# Fitting a nanobody to a WGR domain

How can a binder grip a β-sheet where greasy side chains lie among charged ones? Covering nonpolar surface is generally favorable, but any polar group stripped of water needs a new partner. That is the problem posed by this target, a WGR domain-containing protein from Candidatus Accumulibacter.

Target sequence: MRVRWETSTRYYEVRLMRDLLQDWVLVVSRGGKTSRLGALRTLFVSSEEEGMKMIEALEKVRTRRGYVRVPV

Starting nanobody (VHH): QVKLEESGGGLVQAGGSLRLSCAASGRTFSIVSMGWFRQTPGKERELVAAIYMNVPRTHYADSVKGRFTISRDNAKSTVYLQMNSLKPEDTAVYYCAAQVFSSDDNYWGPGTQVTVSS

The two are predicted to dock like this:
Amino acid sequence: MRVRWETSTRYYEVRLMRDLLQDWVLVVSRGGKTSRLGALRTLFVSSEEEGMKMIEALEKVRTRRGYVRVPV
Amino acid sequence: QVKLEESGGGLVQAGGSLRLSCAASGRTFSIVSMGWFRQTPGKERELVAAIYMNVPRTHYADSVKGRFTISRDNAKSTVYLQMNSLKPEDTAVYYCAAQVFSSDDNYWGPGTQVTVSS
Repeated sequence: MRVRWETSTRYYEVRLMRDLLQDWVLVVSRGGKTSRLGALRTLFVSSEEEGMKMIEALEKVRTRRGYVRVPV
Repeated sequence: QVKLEESGGGLVQAGGSLRLSCAASGRTFSIVSMGWFRQTPGKERELVAAIYMNVPRTHYADSVKGRFTISRDNAKSTVYLQMNSLKPEDTAVYYCAAQVFSSDDNYWGPGTQVTVSS
């Protein structure tokens, strides 16, 4: 599952995926849309359901900060 | 995208040691994790060890715990597998694998043969 939010200049994208160990992880990719220096962050989650709840919480924060959800 | 190249395989006597290397090139900044798998004829690839590039987390198969150590050098985009106290059962083709943010599929190296003689 992938979700992406943007402002006019920045992006914030998350991917809920299984790692090499078959454990659930939420990987965050963020940065400026014209920059090649984005950042990756890995968050470990106990289940797909917990990962989905975390995505919902991220969407609330992104919306408050002026991001809009875009197609991936 | 990402290209993986393994080295360090070979023939070694039981009780000996080998050190495998896997160098990544291309869009290496998108690599989330890397690992080593091994395969014998007629069997599926099995995970041996894995390491995350951006957090201090590793994993080992039970069969290699205490004998093998995975490590990374982020400046070189390279991971290593130190294999000690080798047993004939460790004989296999060892493959390097990488997960990247932008792909649903893992990236794989061509593999390197490790043969442990008794």

All structures are computed, and each outcome rests on a model's assessment of the interface, not on a measurement. Numbering runs sequentially along each chain, without an antibody scheme. Substitutions are always in the binder, and each variant is built on and compared with the reference, the best design so far.

## 1. F29Y + F101N

In CDR1, F29 grazes target L40. In CDR3, F101 lies against target E13, V14, R15, V27, S29 and L40, with a backbone hydrogen bond to R15. Would dropping this variant mean missing a better binder?

Prediction: No, modelled binding declines. Y29 still grazes target L40. N101 makes backbone hydrogen bonds to target R2 and R15 but packs against only V27 and L40. A small amide probably covers this patch less well than a phenyl ring.

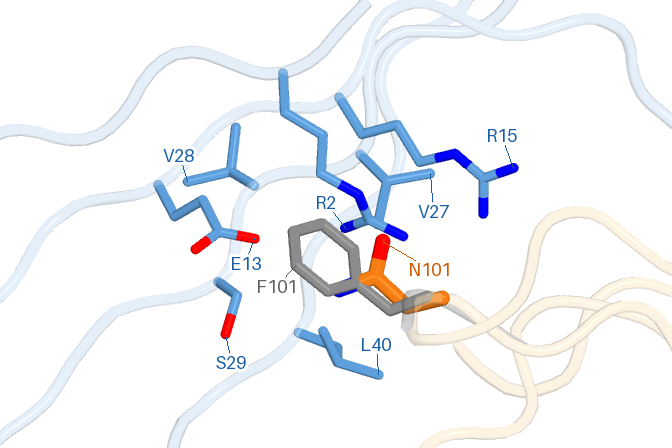
F101N near target R2, R15, V27 and L40, with the old side chain gray, the new one orange and target residues blue. Throughout, dashed lines are the polar contacts of just the one model drawn; the text follows the consensus of the predictions, so the two can differ.

## 2. Y52F + F101W

Y52, in CDR2, hydrogen-bonds to target D19 and rests against D19, T42 and F44. F101 covers the patch around target V27. How should this variant rank?

Prediction: Far below the reference. F52 keeps its packing but lacks the hydroxyl that bonds to target D19, and the larger W101 loses target V14. Either change could be responsible.

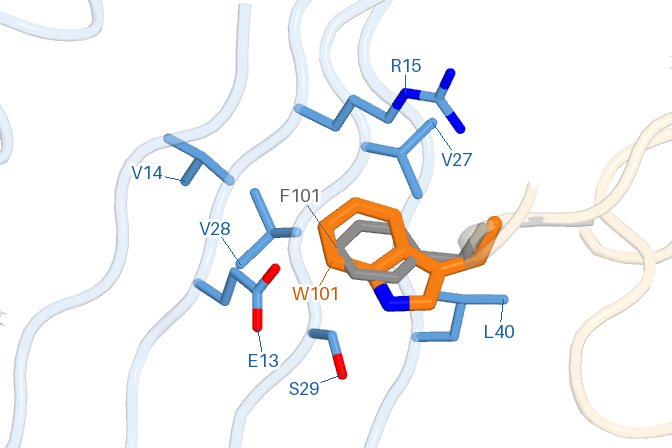
F101W beside target E13, V14, R15 and V27.

## 3. F29L + N54D

F29 and the CDR2 residue N54 only brush target L40. Is this pair affinity-enhancing, affinity-reducing or neutral?

Prediction: Affinity-enhancing in the model, and both substitutions enter the reference. L29 stays peripheral, near target R36 and L40. D54 settles against target R41 and T42, hydrogen-bonding to both the backbone and side chain of T42. A short carboxylate is a good acceptor for such bonds, making D54 the likelier contributor, though it is not tested alone.

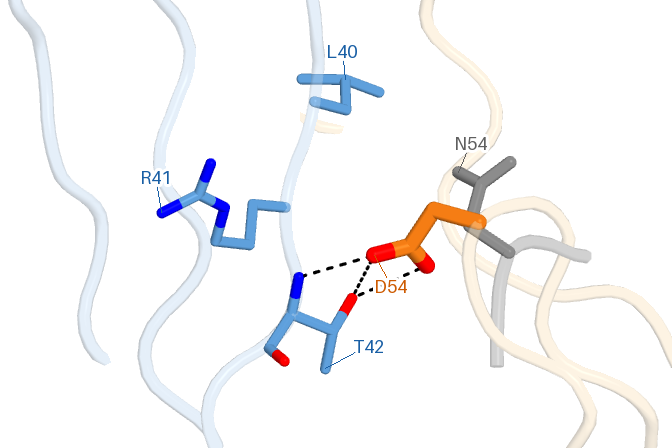
N54D beside target L40, R41 and T42.

## 4. I31F + N106W

I31 in CDR1 lightly touches target L40, as N106 in CDR3 does target L20. Are these substitutions good or bad for binding?

Prediction: Very bad, as computed. F31 remains marginal and W106 packs against target L20. Elsewhere, binder F37 loses target L20, binder Y52 loses target T42, and binder V100 loses its backbone bond to target R15. The added bulk may unseat the nanobody.

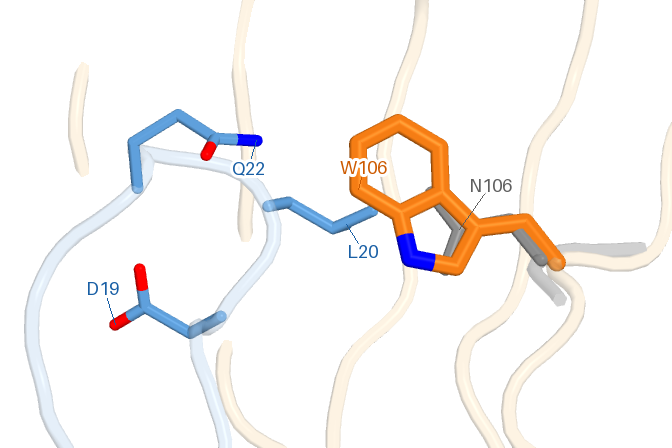
N106W near target D19, L20 and Q22.

## 5. M34V + S102Y

M34 in CDR1 scarcely reaches target L20, and S102 in CDR3 skims target R2 and R15. With both replaced, would this be a poorer binder?

Prediction: No, a better one is expected, and both substitutions join the reference. V34 and Y102 remain just as peripheral, while binder D54 gains packing against target L40. An indirect adjustment of the loops is possible, but the contacts do not clearly explain the gain.

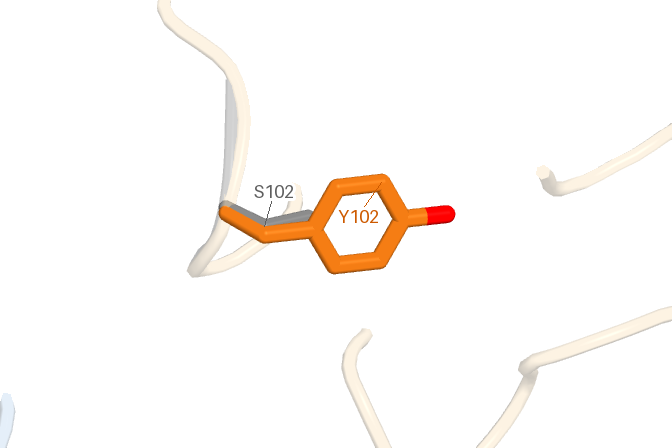
S102Y, with no target residue close enough to be drawn.

## 6. Q99W + F101N

Q99, in CDR3, lies against target M17, D19 and L20 and hydrogen-bonds to the backbone of R18 and L20. F101 spans the sheet around target V27. Would discarding this variant sacrifice a better binder?

Prediction: No, computed binding falls sharply. W99 retains only target L20, and N101 only target L40. Binder F37, L47 and V55 lose their packing, although binder R57 gains a salt bridge to target D23. Disturbing both CDR3 positions probably shifts the whole interface.

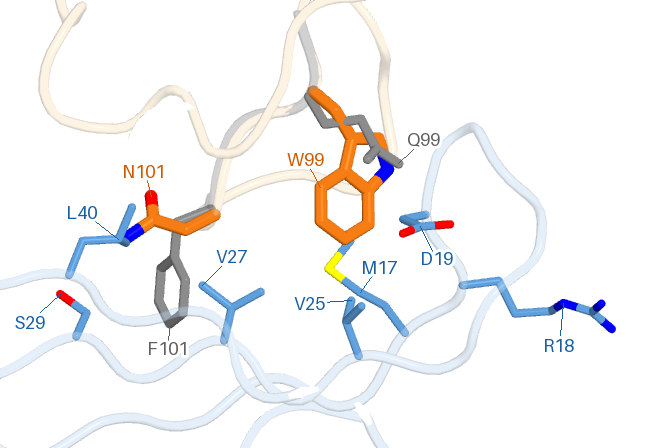
Q99W and F101N with target M17, R18, D19, V27 and L40.

## 7. S30E + F101R

S30, in CDR1, grazes target L40, while F101 covers the stretch from target E13 across V27 to L40. Where does this variant stand against the reference?

Prediction: Far below it. E30 finds no stable contact. R101 forms a salt bridge with target E13 but gives up packing against V14, R15 and V27, and binder D54 loses target L40. The charge pair seems a poor exchange for nonpolar coverage.

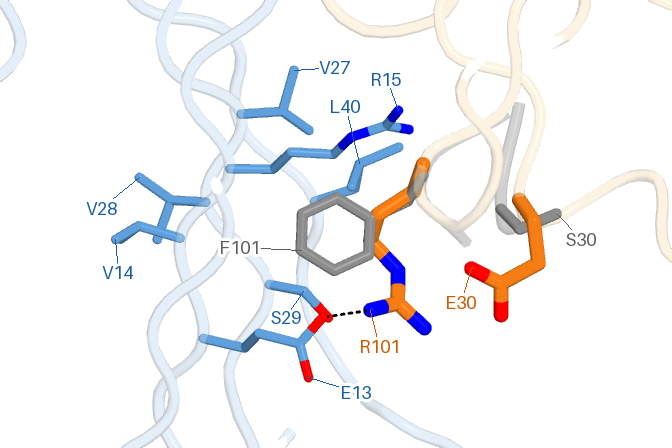
S30E and F101R with target E13, R15, V27 and L40.

## 8. L29S + V100T

L29 brushes target R36 and L40, and V100 in CDR3 bonds through its backbone to target R15. Does this pair raise affinity, lower it or leave it alone?

Prediction: Modelled affinity is about the same, and the reference stays unchanged. Binder S29 still grazes target L40, and T100 keeps the hydrogen bond. The tolerance makes sense for a peripheral side chain and a contact made by the main chain.

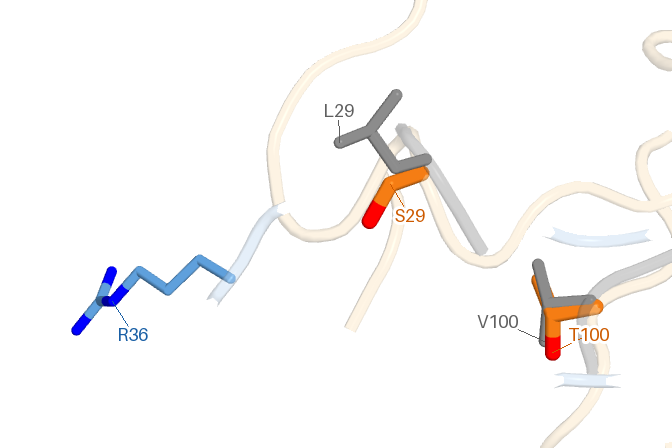
L29S and V100T, shown with target R36.

## 9. D54E + F101G

D54 hydrogen-bonds to target T42 and packs along L40, R41 and T42. F101 sits over target R15, V27 and their neighbors. Would these substitutions help or harm binding?

Prediction: They are expected to harm it greatly. The longer E54 has no lasting contact, and G101 hardly reaches target R15 and V27. Other contacts rearrange, with binder Y102 replacing V100 in a backbone bond to target R15. The binder apparently loses two footholds together.

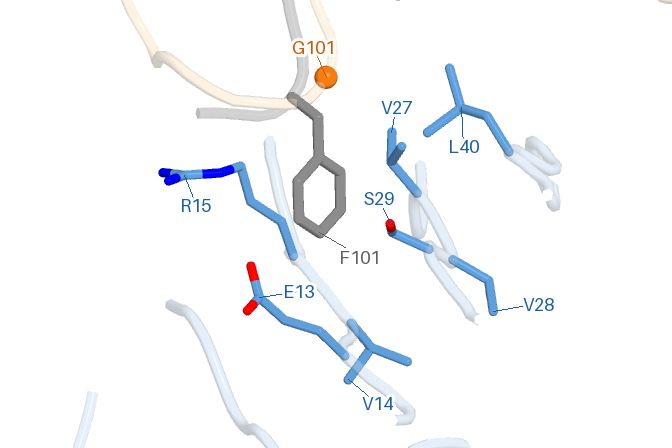
F101G near target R15, V27, S29 and L40.

## 10. S33R + F101L

S33, in CDR1, just reaches target L20, while F101 rests on the patch around target V27. Suppose both were replaced: would binding be poorer?

Prediction: Yes, far poorer in the model. The placement of R33 and L101 is too uncertain for contacts to explain the result.

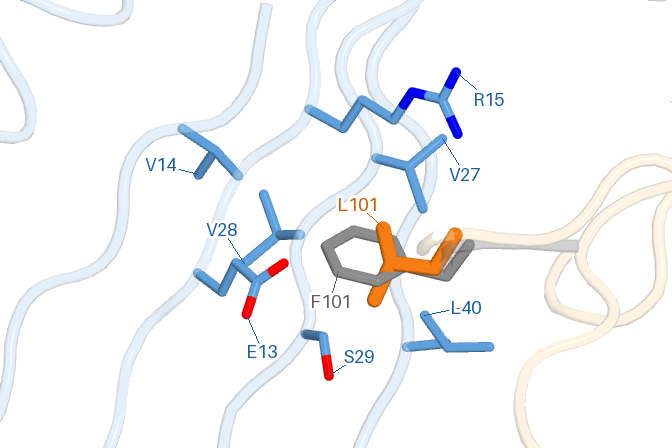
F101L with target E13, R15, V27 and L40.

## 11. V32L + Y102R

V32, in CDR1, leans on target V27, and Y102 skims target R2 and R15. If I leave this variant off the panel, do I miss a better binder?

Prediction: No, expected binding declines. L32 extends its packing to target M17 and L40. R102 pairs with target E13 but also approaches the positively charged R2 and R4, where repulsion may outweigh the added contacts.

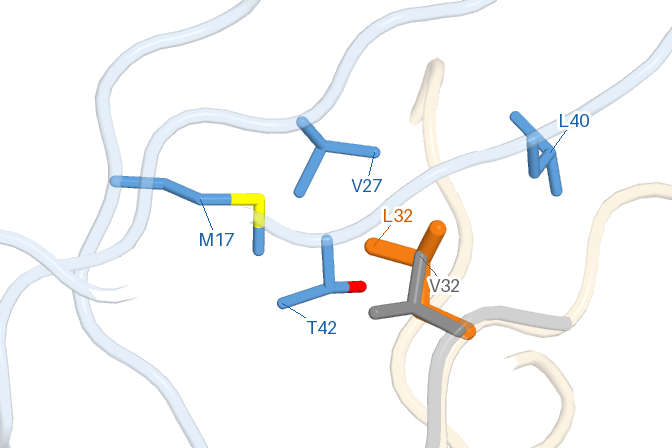
V32L among target M17, V27, L40 and T42.

## 12. V55R + Q99I

V55, in CDR2, rests against target F44, while Q99 bonds to the target backbone at R18 and L20. How does this variant rank?

Prediction: Below the reference. R55 keeps target F44 and adds a bond to the T42 backbone, but binder D54 loses target L40. I99 preserves the glutamine's packing without its hydrogen bonds, suggesting that filling this space is not enough.

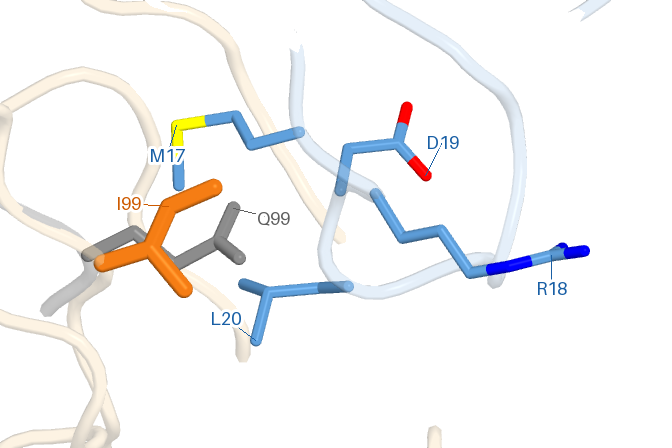
Q99I beside target M17, R18, D19 and L20.

## 13. V32T + F101L

V32 and F101 both touch target V27, with F101 also covering the neighboring strands. Should this pair be classed as affinity-enhancing, affinity-reducing or neutral?

Prediction: Strongly affinity-reducing, as modelled. T32 keeps target V27 and adds L40. L101 retains its backbone bond to target R15 but packs against V27 alone. Leucine is nonpolar, yet seems to lack the breadth of the flat ring.

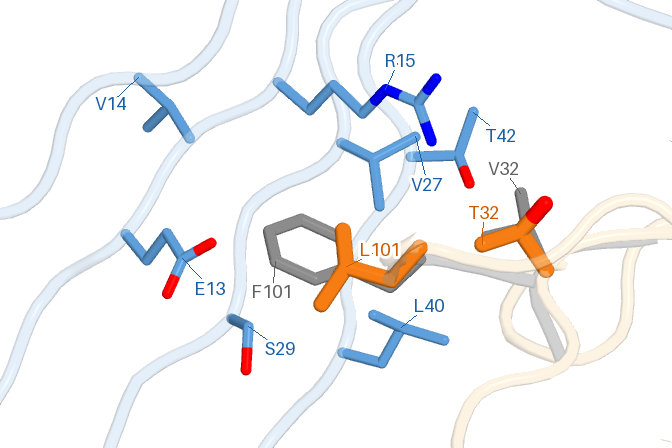
V32T and F101L with target R15, V27, L40 and T42.

## 14. Y102G + N106R

Y102 makes glancing contact with target R2 and R15, and N106 with target L20. Is the pair good or bad for binding?

Prediction: Bad, by the computed comparison. G102 stays marginal, while R106 packs against target L20. The contacts offer no clear cause. Glycine might loosen CDR3, or extra positive charge might suit this arginine-rich site poorly.

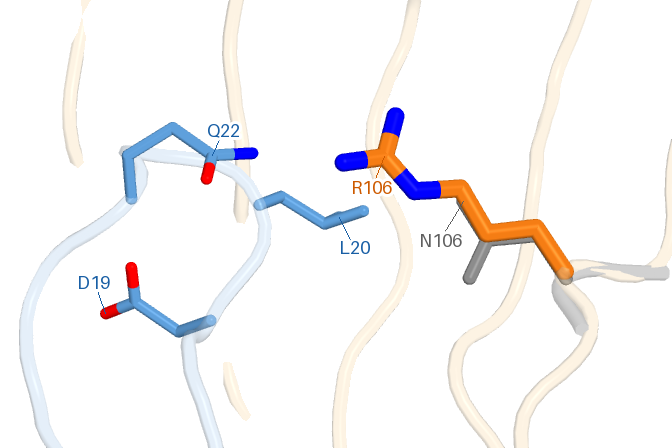
N106R near target D19, L20 and Q22.

## 15. Q99S + F101M

Q99 holds the target segment from M17 to L20, and F101 covers the patch that includes target V27 and S29. Would replacing both make a poorer binder?

Prediction: Yes, a poorer one is expected. S99 keeps only its packing against target L20, probably being too short for the hydrogen bonds, and binder F37 loses that same leucine. Flexible M101 reproduces the ring's contacts except target S29, which may limit the damage.

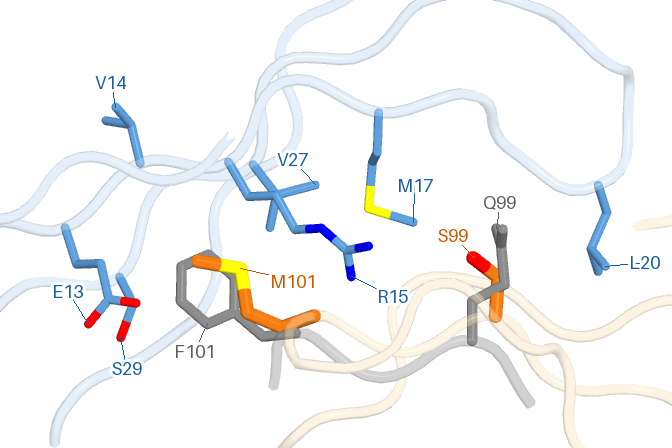
Q99S and F101M with target R15, M17, L20, V27 and S29.

## 16. L29H + F101Y

L29 lies at the fringe by target R36 and L40, while the F101 ring reaches target E13 and V14. Would setting this variant aside mean overlooking a better binder?

Prediction: No, modelled binding weakens. H29 stays peripheral. Y101 gains a hydrogen bond to target E13 but loses V14. Binder F37 and D54 lose packing against target L20 and L40 respectively, and binder Q99 loses its bond to target L20. Accommodating the hydroxyl may nudge the binder out of position.

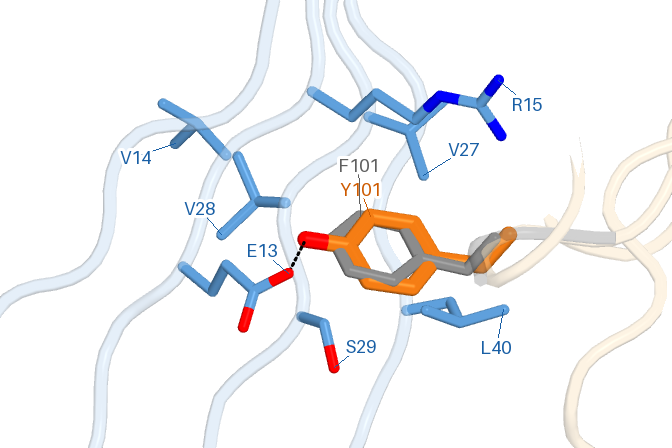
F101Y beside target E13, V14, R15 and V27.

## 17. D54Q + H59M

D54 bonds to the backbone and side chain of target T42, and H59, also in CDR2, rests on target L21. Where should this variant be placed relative to the reference?

Prediction: Below it. M59 keeps target L21. Q54 still touches target L40 and bonds to the T42 side chain, but loses the backbone bond and its packing against R41 and T42. Since asparagine and glutamate also engage less here, both the length and charge of aspartate probably matter.

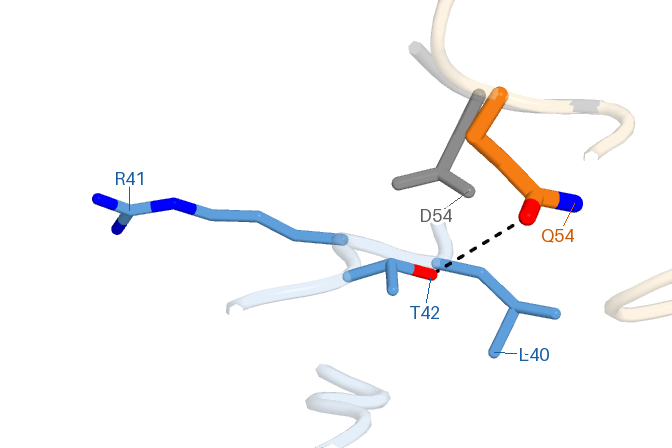
D54Q beside target L40, R41 and T42.

## Which design comes out best?

The best design carries F29L + M34V + N54D + S102Y. It ranks far above the starting nanobody in predicted binding, and its interface is modelled with confidence.

Final sequence: QVKLEESGGGLVQAGGSLRLSCAASGRTLSIVSVGWFRQTPGKERELVAAIYMDVPRTHYADSVKGRFTISRDNAKSTVYLQMNSLKPEDTAVYYCAAQVFYSDDNYWGPGTQVTVSS

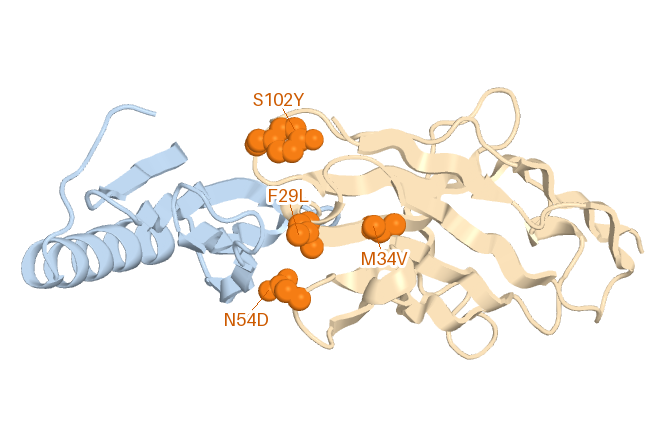
The final complex, with the target pale blue, the binder pale orange and the side chains that differ from the start as orange spheres.

## What does this target want from a binder?

The predictions favor phenylalanine at binder position 101, spread across the sheet around target V27, and glutamine at 99, whose amide reaches the target backbone at R18 and L20. Every variant replacing either fares worse, though always with a second substitution present. In CDR2, they favor a short carboxylate at 54 for target T42 and probably the hydroxyl of Y52 for target D19.

Around these, binder V32 meets target V27, binder F37, L47 and H59 cover target L20 and L21, and binder V55 and R57 rest on target F44. Target R15 is held by the CDR3 backbone and a salt bridge from binder D104. Several of these positions are never varied, so their preferences remain open. Binder V34 and Y102 are favored as a pair for unclear reasons, while positions 29 and 100 tolerate modest change.

The predictions argue against adding bulk at 31 and 106 together, placing positive charge near the target's R2 and R4, and trading the snug fit at 99 or 101 for a new polar contact.